The target is an IS3 family transposase from Enterobacteriaceae, or possibly one domain of it. The site is a mostly helical surface where hydrophobic side chains lie among charged ones, and the binder is a nanobody.

Target sequence: MAERPDQLWVADFTYVSTWQGFVYVAFIIDVFAGYIVGWRVSSSMETTFVLDALEQALWARRPSGTIHHSDKGSQYVSLAYTQRLKEAGLLASTGSTGDSYDNAMAESINGLYKAEVIHRKSWKNRTEVELATLTWVDWYNNRRLLERLGHTPPAEAEKAYYASIGNNDLAA

Starting nanobody: EVQLVESGGGLVQPGRSLTLSCAASGFTISDALVGWYRQAPGKQRELVAAIRGDDTHYADSVKGRFTISRDNAKNSIYLQMNSLRPEDTALYYCAALDESRPPPYWGQGTQVTVSS

Structure prediction before any mutation:
């Protein structure tokens, strides 16, 4: 288990069937509290949507030395993606079978997204999926209670971490 | 800095109309997916209407009564709410996904109360 926010990120994506074709949803997840630090919805499986999710996470967290874990999917091993990881100072980890916890976290988040968003209705197009994902990610991070966090949401668990080490900067 | 500022909420009688405004700063709404969401007491936040370019989307519960529009010159999004019902009572939020800026943005909300 990660000991602090921005120690370990896992990246994964899933797909959603819509009346206008498949839509792909990428997530970057901070393993410490399960916080979704980046996401992107796209009509294409090209590398750009996973890069967009990564840029969102980098912009939000501005990490230093974070381990970035993914499977060996073609998107995550592409030159564009791997170069961006190096430029951002992230430590790449791909295809490792030695850390089943990281796989379980990604599978758990994808499972929640499928159950709480995808399987709730039929989907017309990409825009409908985007709007639902926007709503869900905001709720998941800030209000969804996770049992493993002692029934607190991911954002609250991170805030508690920083308060406990005296680094809780109340920017105001 | 990116900000979304809602206005136009208030107390109205059933059957009346209101227009909500969402003024954006720090990014250009013409390139963004922008929408209105609402949260009634004790309920989850739900989508009301959204616009990207010329494409609009409405929740089933408001189709035919609400109209979303965009004014690129004022960098603003509007929600015209006609034939208001008590169940439309909620805190209304503006939200935006701007592909040129990574995080999605939320406004602080404007209250709409429909009661006699």
């Amino acid at each position: 288990m990660a000991e602090r926010p921005d120690q370990l990120w896992v990246a994964d994506f899933t797909y959603v069937s819509t009346w206008q074709g498949f839509v792909y949803v990428a997530f970057i997840i901070d393993v410490f509290a399960g916080y979704i630090v980046g996401w992107r919805v796209s009509s294409s499986m090209e590398t750009t949507f996973v890069l967009d999710a990564l840029e969102q996470a980098l912009w939000a967290r501005r990490p230093s030395g974070t381990i970035h874990h993914s499977d060996k999917g073609s998107q995550y091993v592409s030159l564009a993606y791997t170069q961006r990881l190096k430029e951002a100072g992230l430590l790449a980890s791909t295809g490792s079978t030695g850390d089943s916890y990281d796989n379980a976290m990604a599978e758990s988040i994808n499972g929640l997204y499928k159950a709480e968003v995808i399987h709730r209705k039929s989907w017309k197009n990409r825009t409908e999926v985007e709007l639902a994902t926007l709503t869900w990610v905001d709720w998941y991070n800030n209000r969804r209670l996770l049992e493993r966090l002692g029934h607190t949401p991911p954002a609250e668990a991170e805030k508690a971490y920083y308060a406990s080490i005296g680094n809780n900067d109340l920017a105001a | 800095e990116v900000q979304l500022v809602e206005s136009g909420g208030g107390l109205v009688q059933p059957g009346r109309s209101l227009t909500l405004s969402c003024a954006a700063s720090g990014f250009t709404i013409s390139d963004a997916l922008v929408g209105w969401y609402r949260q009634a007491p004790g309920k989850q936040r739900e989508l009301v209407a959204a616009i990207r370019g010329d494409d609009t989307h409405y929740a089933d519960s408001v189709k035919g009564r609400f109209t979303i529009s965009r004014d690129n010159a004022k960098n603003s999004i509007y929600l015209q709410m006609n034939s208001l019902r008590p169940e439309d009572t909620a805190l209304y939020y503006c939200a935006a996904l701007d592909e040129s800026r990574p995080p999605p943005y939320w406004g602080q909300g404007t209250q709409v109360t429909v009661s006699s």

Residues are numbered sequentially along each chain, without an antibody numbering scheme. At the start, the nanobody's Leu33, Tyr37, Leu47, Ala50, Leu97 and Trp106 gather around target Leu131 and Leu134, while its CDR3 loop also reaches target Trp39 and Trp59. All structures and effects on binding here are computed, not measured. Each design is made from the best one so far, called the parent, and compared with it.

## Design 1: H57F/P102S

H57F/P102S is predicted to leave binding about the same. In CDR2, His57 grazes target Leu131, whereas phenylalanine rests on Thr127. In CDR3, Pro102 skims target Gln56 and Trp59, whereas serine settles against Trp59. The nanobody's Arg101 also gains a salt bridge to target Asp52, yet these added contacts bring no clear benefit, and the parent stays.

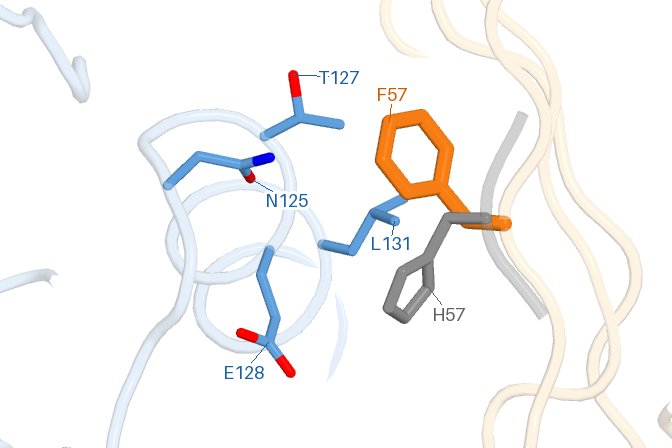
H57F near target Thr127 and Leu131, with the old side chain gray, the new one orange and target residues blue. Only one of the repeated predictions is pictured each time, with dashes for its possible hydrogen bonds; only those that persist from model to model count as bonds in the text.

## Design 2: R52H/P102N

R52H/P102N is predicted to impair binding. The parent's Arg52, in CDR2, forms a salt bridge with target Glu130, which a shorter, mostly neutral histidine would probably lose. The variant has no reliable pose, however, and the CDR3 edit may contribute.

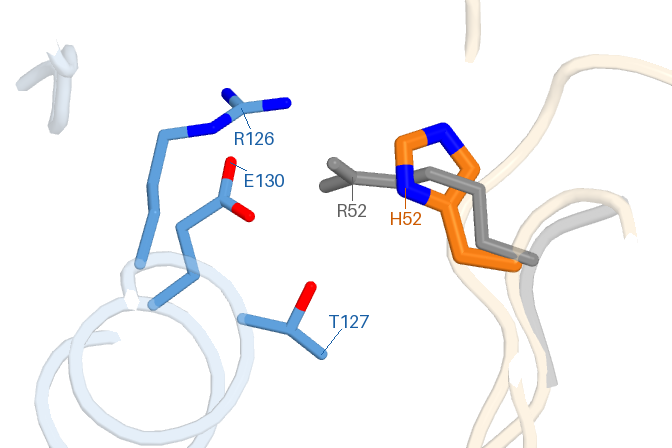
R52H laid onto the parent's pose, beside target Arg126, Thr127 and Glu130.

## Design 3: H57R

The single edit H57R is predicted to impair binding. Histidine makes only a glancing contact with target Leu131, and the arginine variant cannot be placed confidently. A long, positive side chain may fit poorly here, but the contacts do not show why.

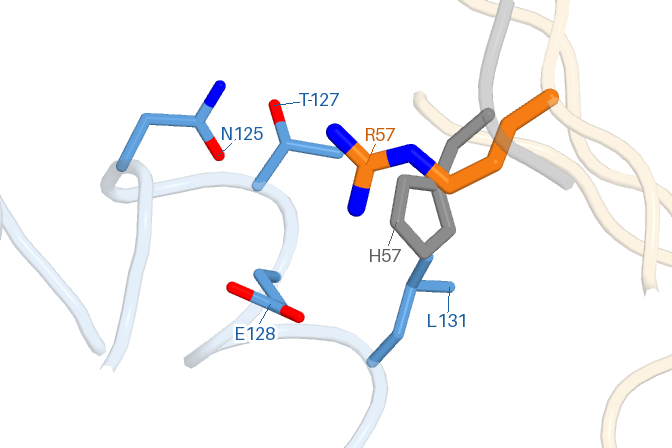
H57R near target Asn125, Thr127, Glu128 and Leu131.

## Design 4: R52Y/P102Y

Two tyrosines, R52Y/P102Y, are predicted to impair binding. Replacing Arg52 removes a like charge near target Arg126, but also the salt bridge to Glu130. The bridge may matter more, although an uncertain pose and a second edit leave this open.

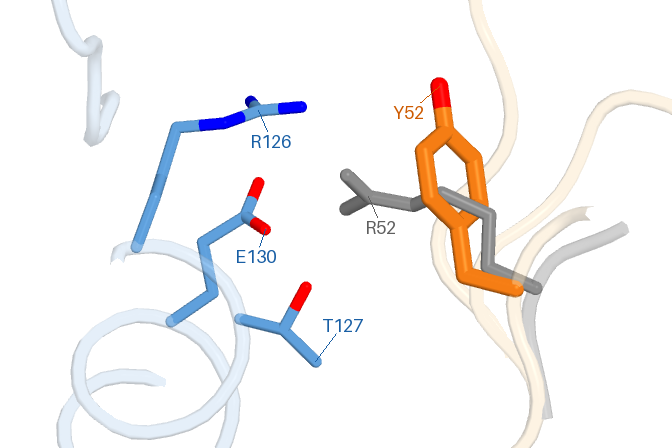
R52Y laid onto the parent's pose, with target Arg126, Thr127 and Glu130.

## Design 5: L33I/R52K

L33I/R52K is predicted to impair binding. Leu33, in CDR1, lies against target Thr127, Glu130 and Leu131. Isoleucine keeps its hydrophobicity and lysine keeps the charge of Arg52, yet no dependable pose emerges. Exact shape or reach seems to count at one or both positions.

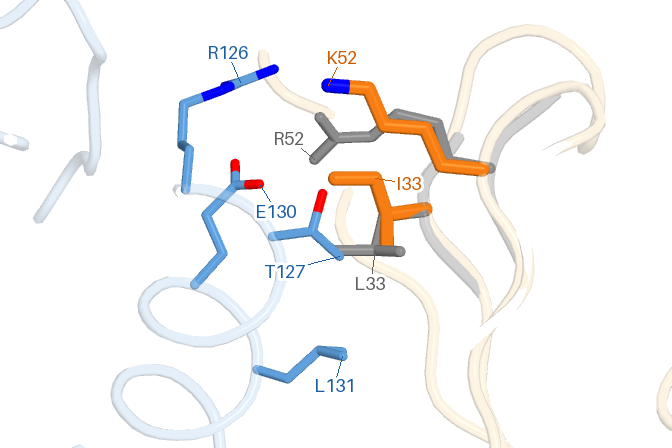
L33I/R52K laid onto the parent's pose, near target Thr127, Glu130 and Leu131.

## Design 6: P102I

P102I is predicted to improve binding greatly. Where proline only brushes target Gln56 and Trp59, isoleucine packs against the tryptophan. A branched hydrophobic side chain suits that broad aromatic ring, and removing proline may let CDR3 adjust. Serine also reached Trp59 in design 1, so the nature of the contact probably matters. This design becomes the parent.

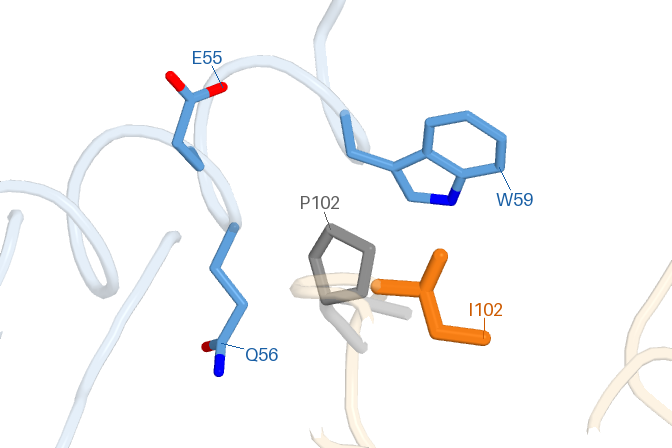
P102I beside target Glu55, Gln56 and Trp59.

## Design 7: H57D

H57D is predicted to impair binding severely. In the current parent, His57 rests on target Thr127, and aspartate trades that contact for a salt bridge with Lys124. A charge pair may not repay lost packing and the cost of stripping water from a carboxylate.

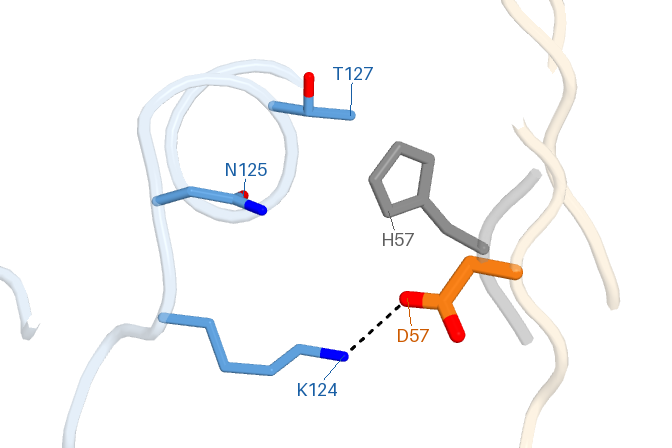
H57D with target Lys124, Asn125 and Thr127.

## Design 8: R101K/P104L

Together, the CDR3 edits R101K/P104L are predicted to impair binding sharply. The parent's Arg101 bridges to target Asp52 and Glu55, while Pro104 sits against target Trp39 and Leu134. Lysine may span the acids less well, and leucine may loosen the loop, but there is no trustworthy pose to check either idea.

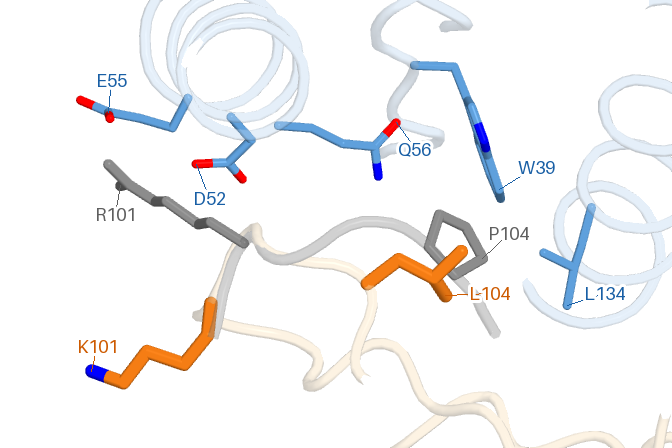
R101K/P104L among target Trp39, Asp52, Glu55 and Leu134.

## Design 9: D31N/I102N

D31N/I102N is predicted to impair binding. Position 31, in CDR1, has no lasting target contact before or after. Asn102 gives up isoleucine's packing on target Trp59 and merely grazes Gln56. That lost hydrophobic contact is the likelier cause, despite gains elsewhere such as a hydrogen bond from nanobody Gln44 to target Trp139.

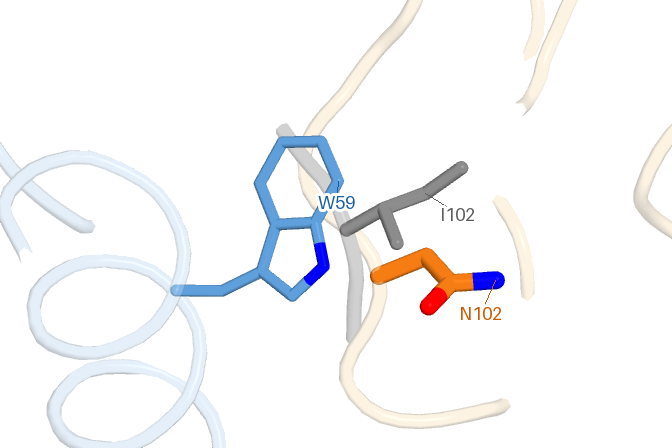
I102N beside target Trp59.

## Design 10: L33Y/L97F

The aromatic pair L33Y/L97F is predicted to impair binding greatly. Leu33 fits against the target helix carrying Glu130, and Leu97, in CDR3, meets target Trp39 and Glu130. Larger rings could crowd these spaces, though the variant's placement is too uncertain to tell.

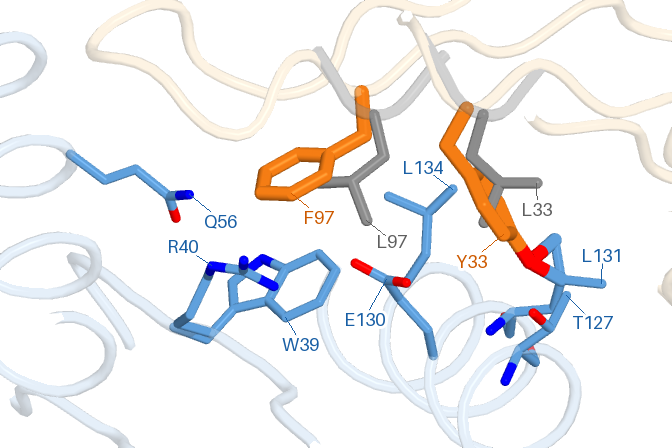
L33Y/L97F among target Trp39, Thr127, Glu130, Leu131 and Leu134.

## Design 11: L33E/P103R

L33E/P103R is predicted to impair binding heavily. Glutamate would put a negative charge where Leu33 touches target Glu130, a plausible source of repulsion. Arginine replaces a CDR3 proline that lies on target Trp59 and Ala60. No convincing pose results, and this design alone cannot separate the two effects.

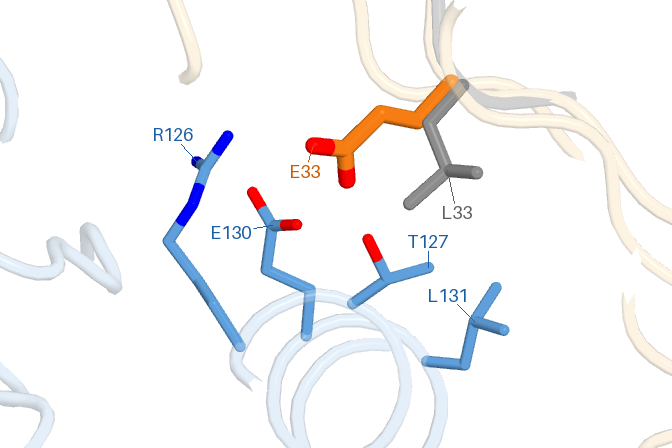
L33E laid onto the parent's pose, near target Thr127, Glu130 and Leu131.

## Design 12: P103I

With P103I, predicted binding is essentially unchanged. Isoleucine keeps proline's contact with target Trp59 but loses Ala60. Neighbouring Ile102 leaves Trp59 for target Arg40 and Asp52 and gains a backbone hydrogen bond to Gln56, while the nanobody's Arg101 loses target Glu55. Gains and losses appear to cancel, and the edit is not kept.

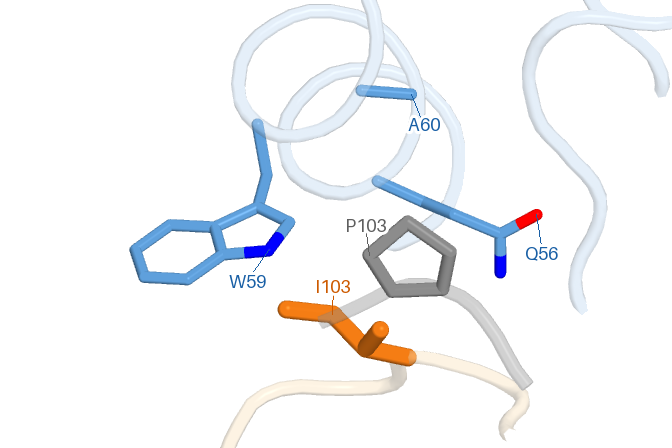
P103I beside target Gln56, Trp59 and Ala60.

## Design 13: R52Y

On its own, R52Y is predicted to impair binding severely. The parent's Arg52 hydrogen-bonds to target Thr127 and pairs with Glu130, whereas the tyrosine variant finds no reliable pose. This isolates position 52 and suggests that those polar contacts outweigh any repulsion from target Arg126.

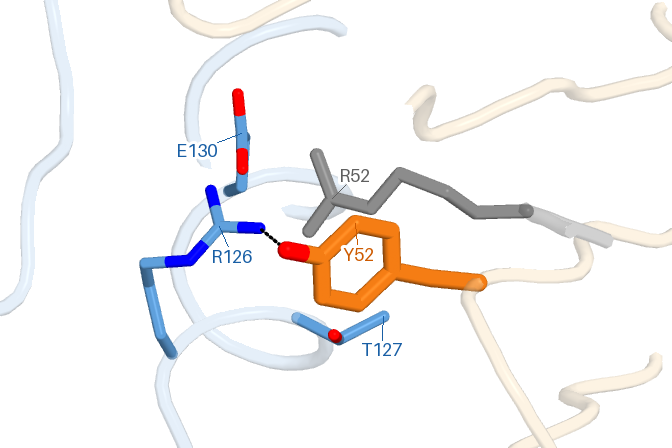
R52Y with target Arg126, Thr127 and Glu130.

## Design 14: L33D/R101E

Two acidic edits, L33D/R101E, are predicted to impair binding greatly. The nanobody adopts a different pose, with Asp33 hydrogen-bonding to target Ser17 and Glu101 pairing with target Lys114. In the old pose, these acids would face the target's Glu130, Asp52 and Glu55, so the new contacts probably reflect displacement by repulsion.

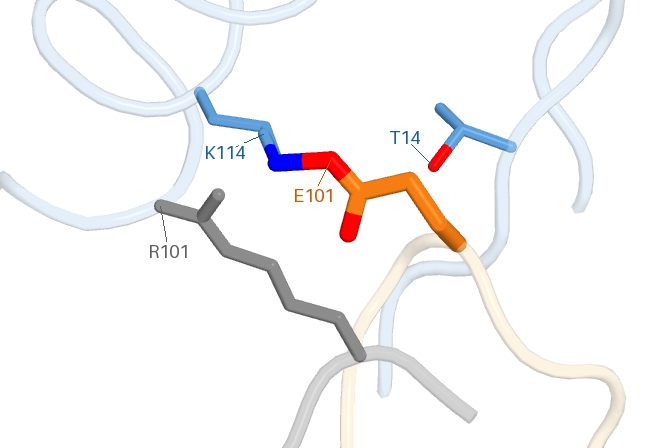
R101E near target Thr14 and Lys114, with the parent laid onto the new pose.

## Design 15: D31N/P103R

D31N/P103R is predicted to improve binding. Asn31, like the aspartate, makes no persistent contact. Arg103 loses target Ala60 but stays on Trp59, whose ring can favor a positive side chain. Nanobody Ile102 shifts to target Arg40, Asp52 and Gln56, and Arg101 lets go of target Glu55.

The same shift accompanies no gain in design 12, so it cannot by itself explain the result. Arginine's chemistry or a more positive overall charge may help, but neither edit is isolated. Both pass into the new parent.

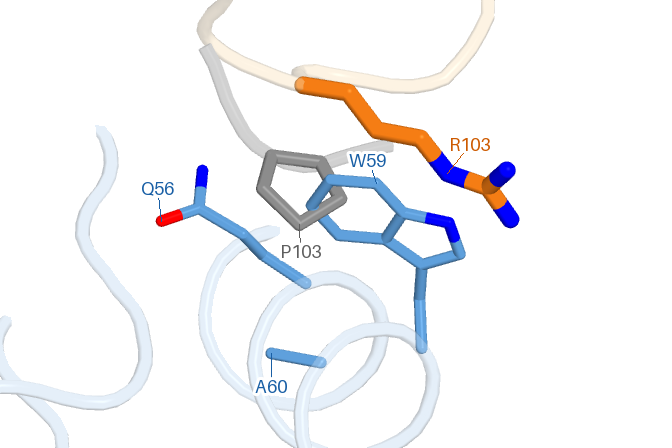
P103R beside target Gln56, Trp59 and Ala60.

## Design 16: H57N/R103V

H57N/R103V is predicted to impair binding. Position 57 moves from target Thr127 to Leu131, and valine still touches target Trp59, without arginine's charge or reach. The nanobody's Tyr105 and Trp106 lose target Trp59 and Thr135, respectively. A new salt bridge from its Glu99 to target Arg40 apparently does not compensate, and either edit could be responsible.

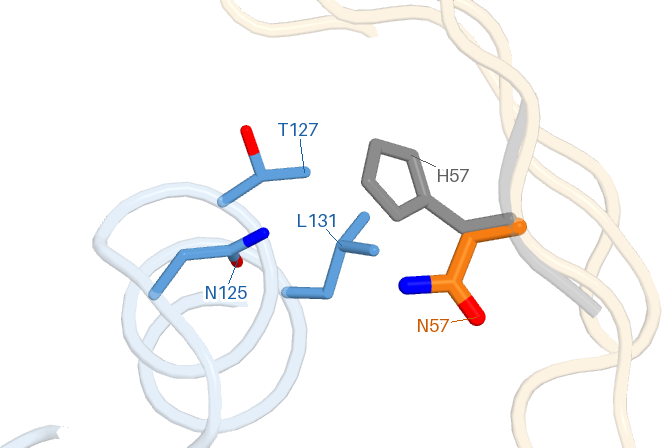
H57N near target Asn125, Thr127 and Leu131.

## Design 17: R103G/Y105R

The CDR3 pair R103G/Y105R is predicted to impair binding. Both parent residues lie against target Trp59, whereas Gly103 only skims target Gln56 and Arg105 hardly reaches the ring. Nanobody Ile102 returns to Trp59 at the expense of its newer contacts. Thinner coverage of the tryptophan is a reasonable explanation.

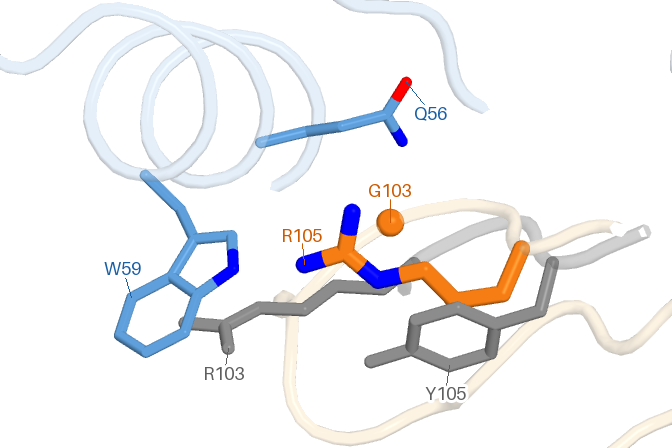
R103G/Y105R with target Gln56 and Trp59.

## What the predictions favor

The best design overall is design 15, which carries D31N/P102I/P103R. It is predicted to bind far better than the start, with moderate confidence in the modelled interface.

Final nanobody: EVQLVESGGGLVQPGRSLTLSCAASGFTISNALVGWYRQAPGKQRELVAAIRGDDTHYADSVKGRFTISRDNAKNSIYLQMNSLRPEDTALYYCAALDESRIRPYWGQGTQVTVSS

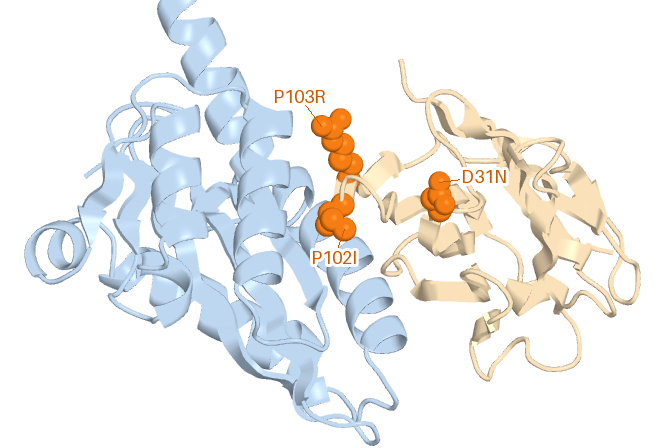
The final complex, with the target pale blue, the nanobody pale orange and the side chains changed by D31N/P102I/P103R as orange spheres.

The predictions favor hydrophobic cover for target Leu131 and Leu134, supplied by nanobody Leu33, Tyr37, Leu47, Ala50 and Trp106, with Leu97 on target Trp39. Around this patch, the nanobody's Arg52 and Arg45 pair with target Glu130 and Asp138, and its His57 rests on target Thr127. The roles of Ala50 and the framework residues are inferred from contacts alone.

In CDR3, the clearest preference is for hydrophobic isoleucine at 102. The best model also places Arg103 and Tyr105 against target Trp59. The predictions disfavor replacing Arg52, putting arginine or aspartate at 57 and, on the evidence of paired edits, adding acids at 33 and 101 or aromatic bulk at 33 and 97. They favor preserving existing packing over trading it for a new salt bridge.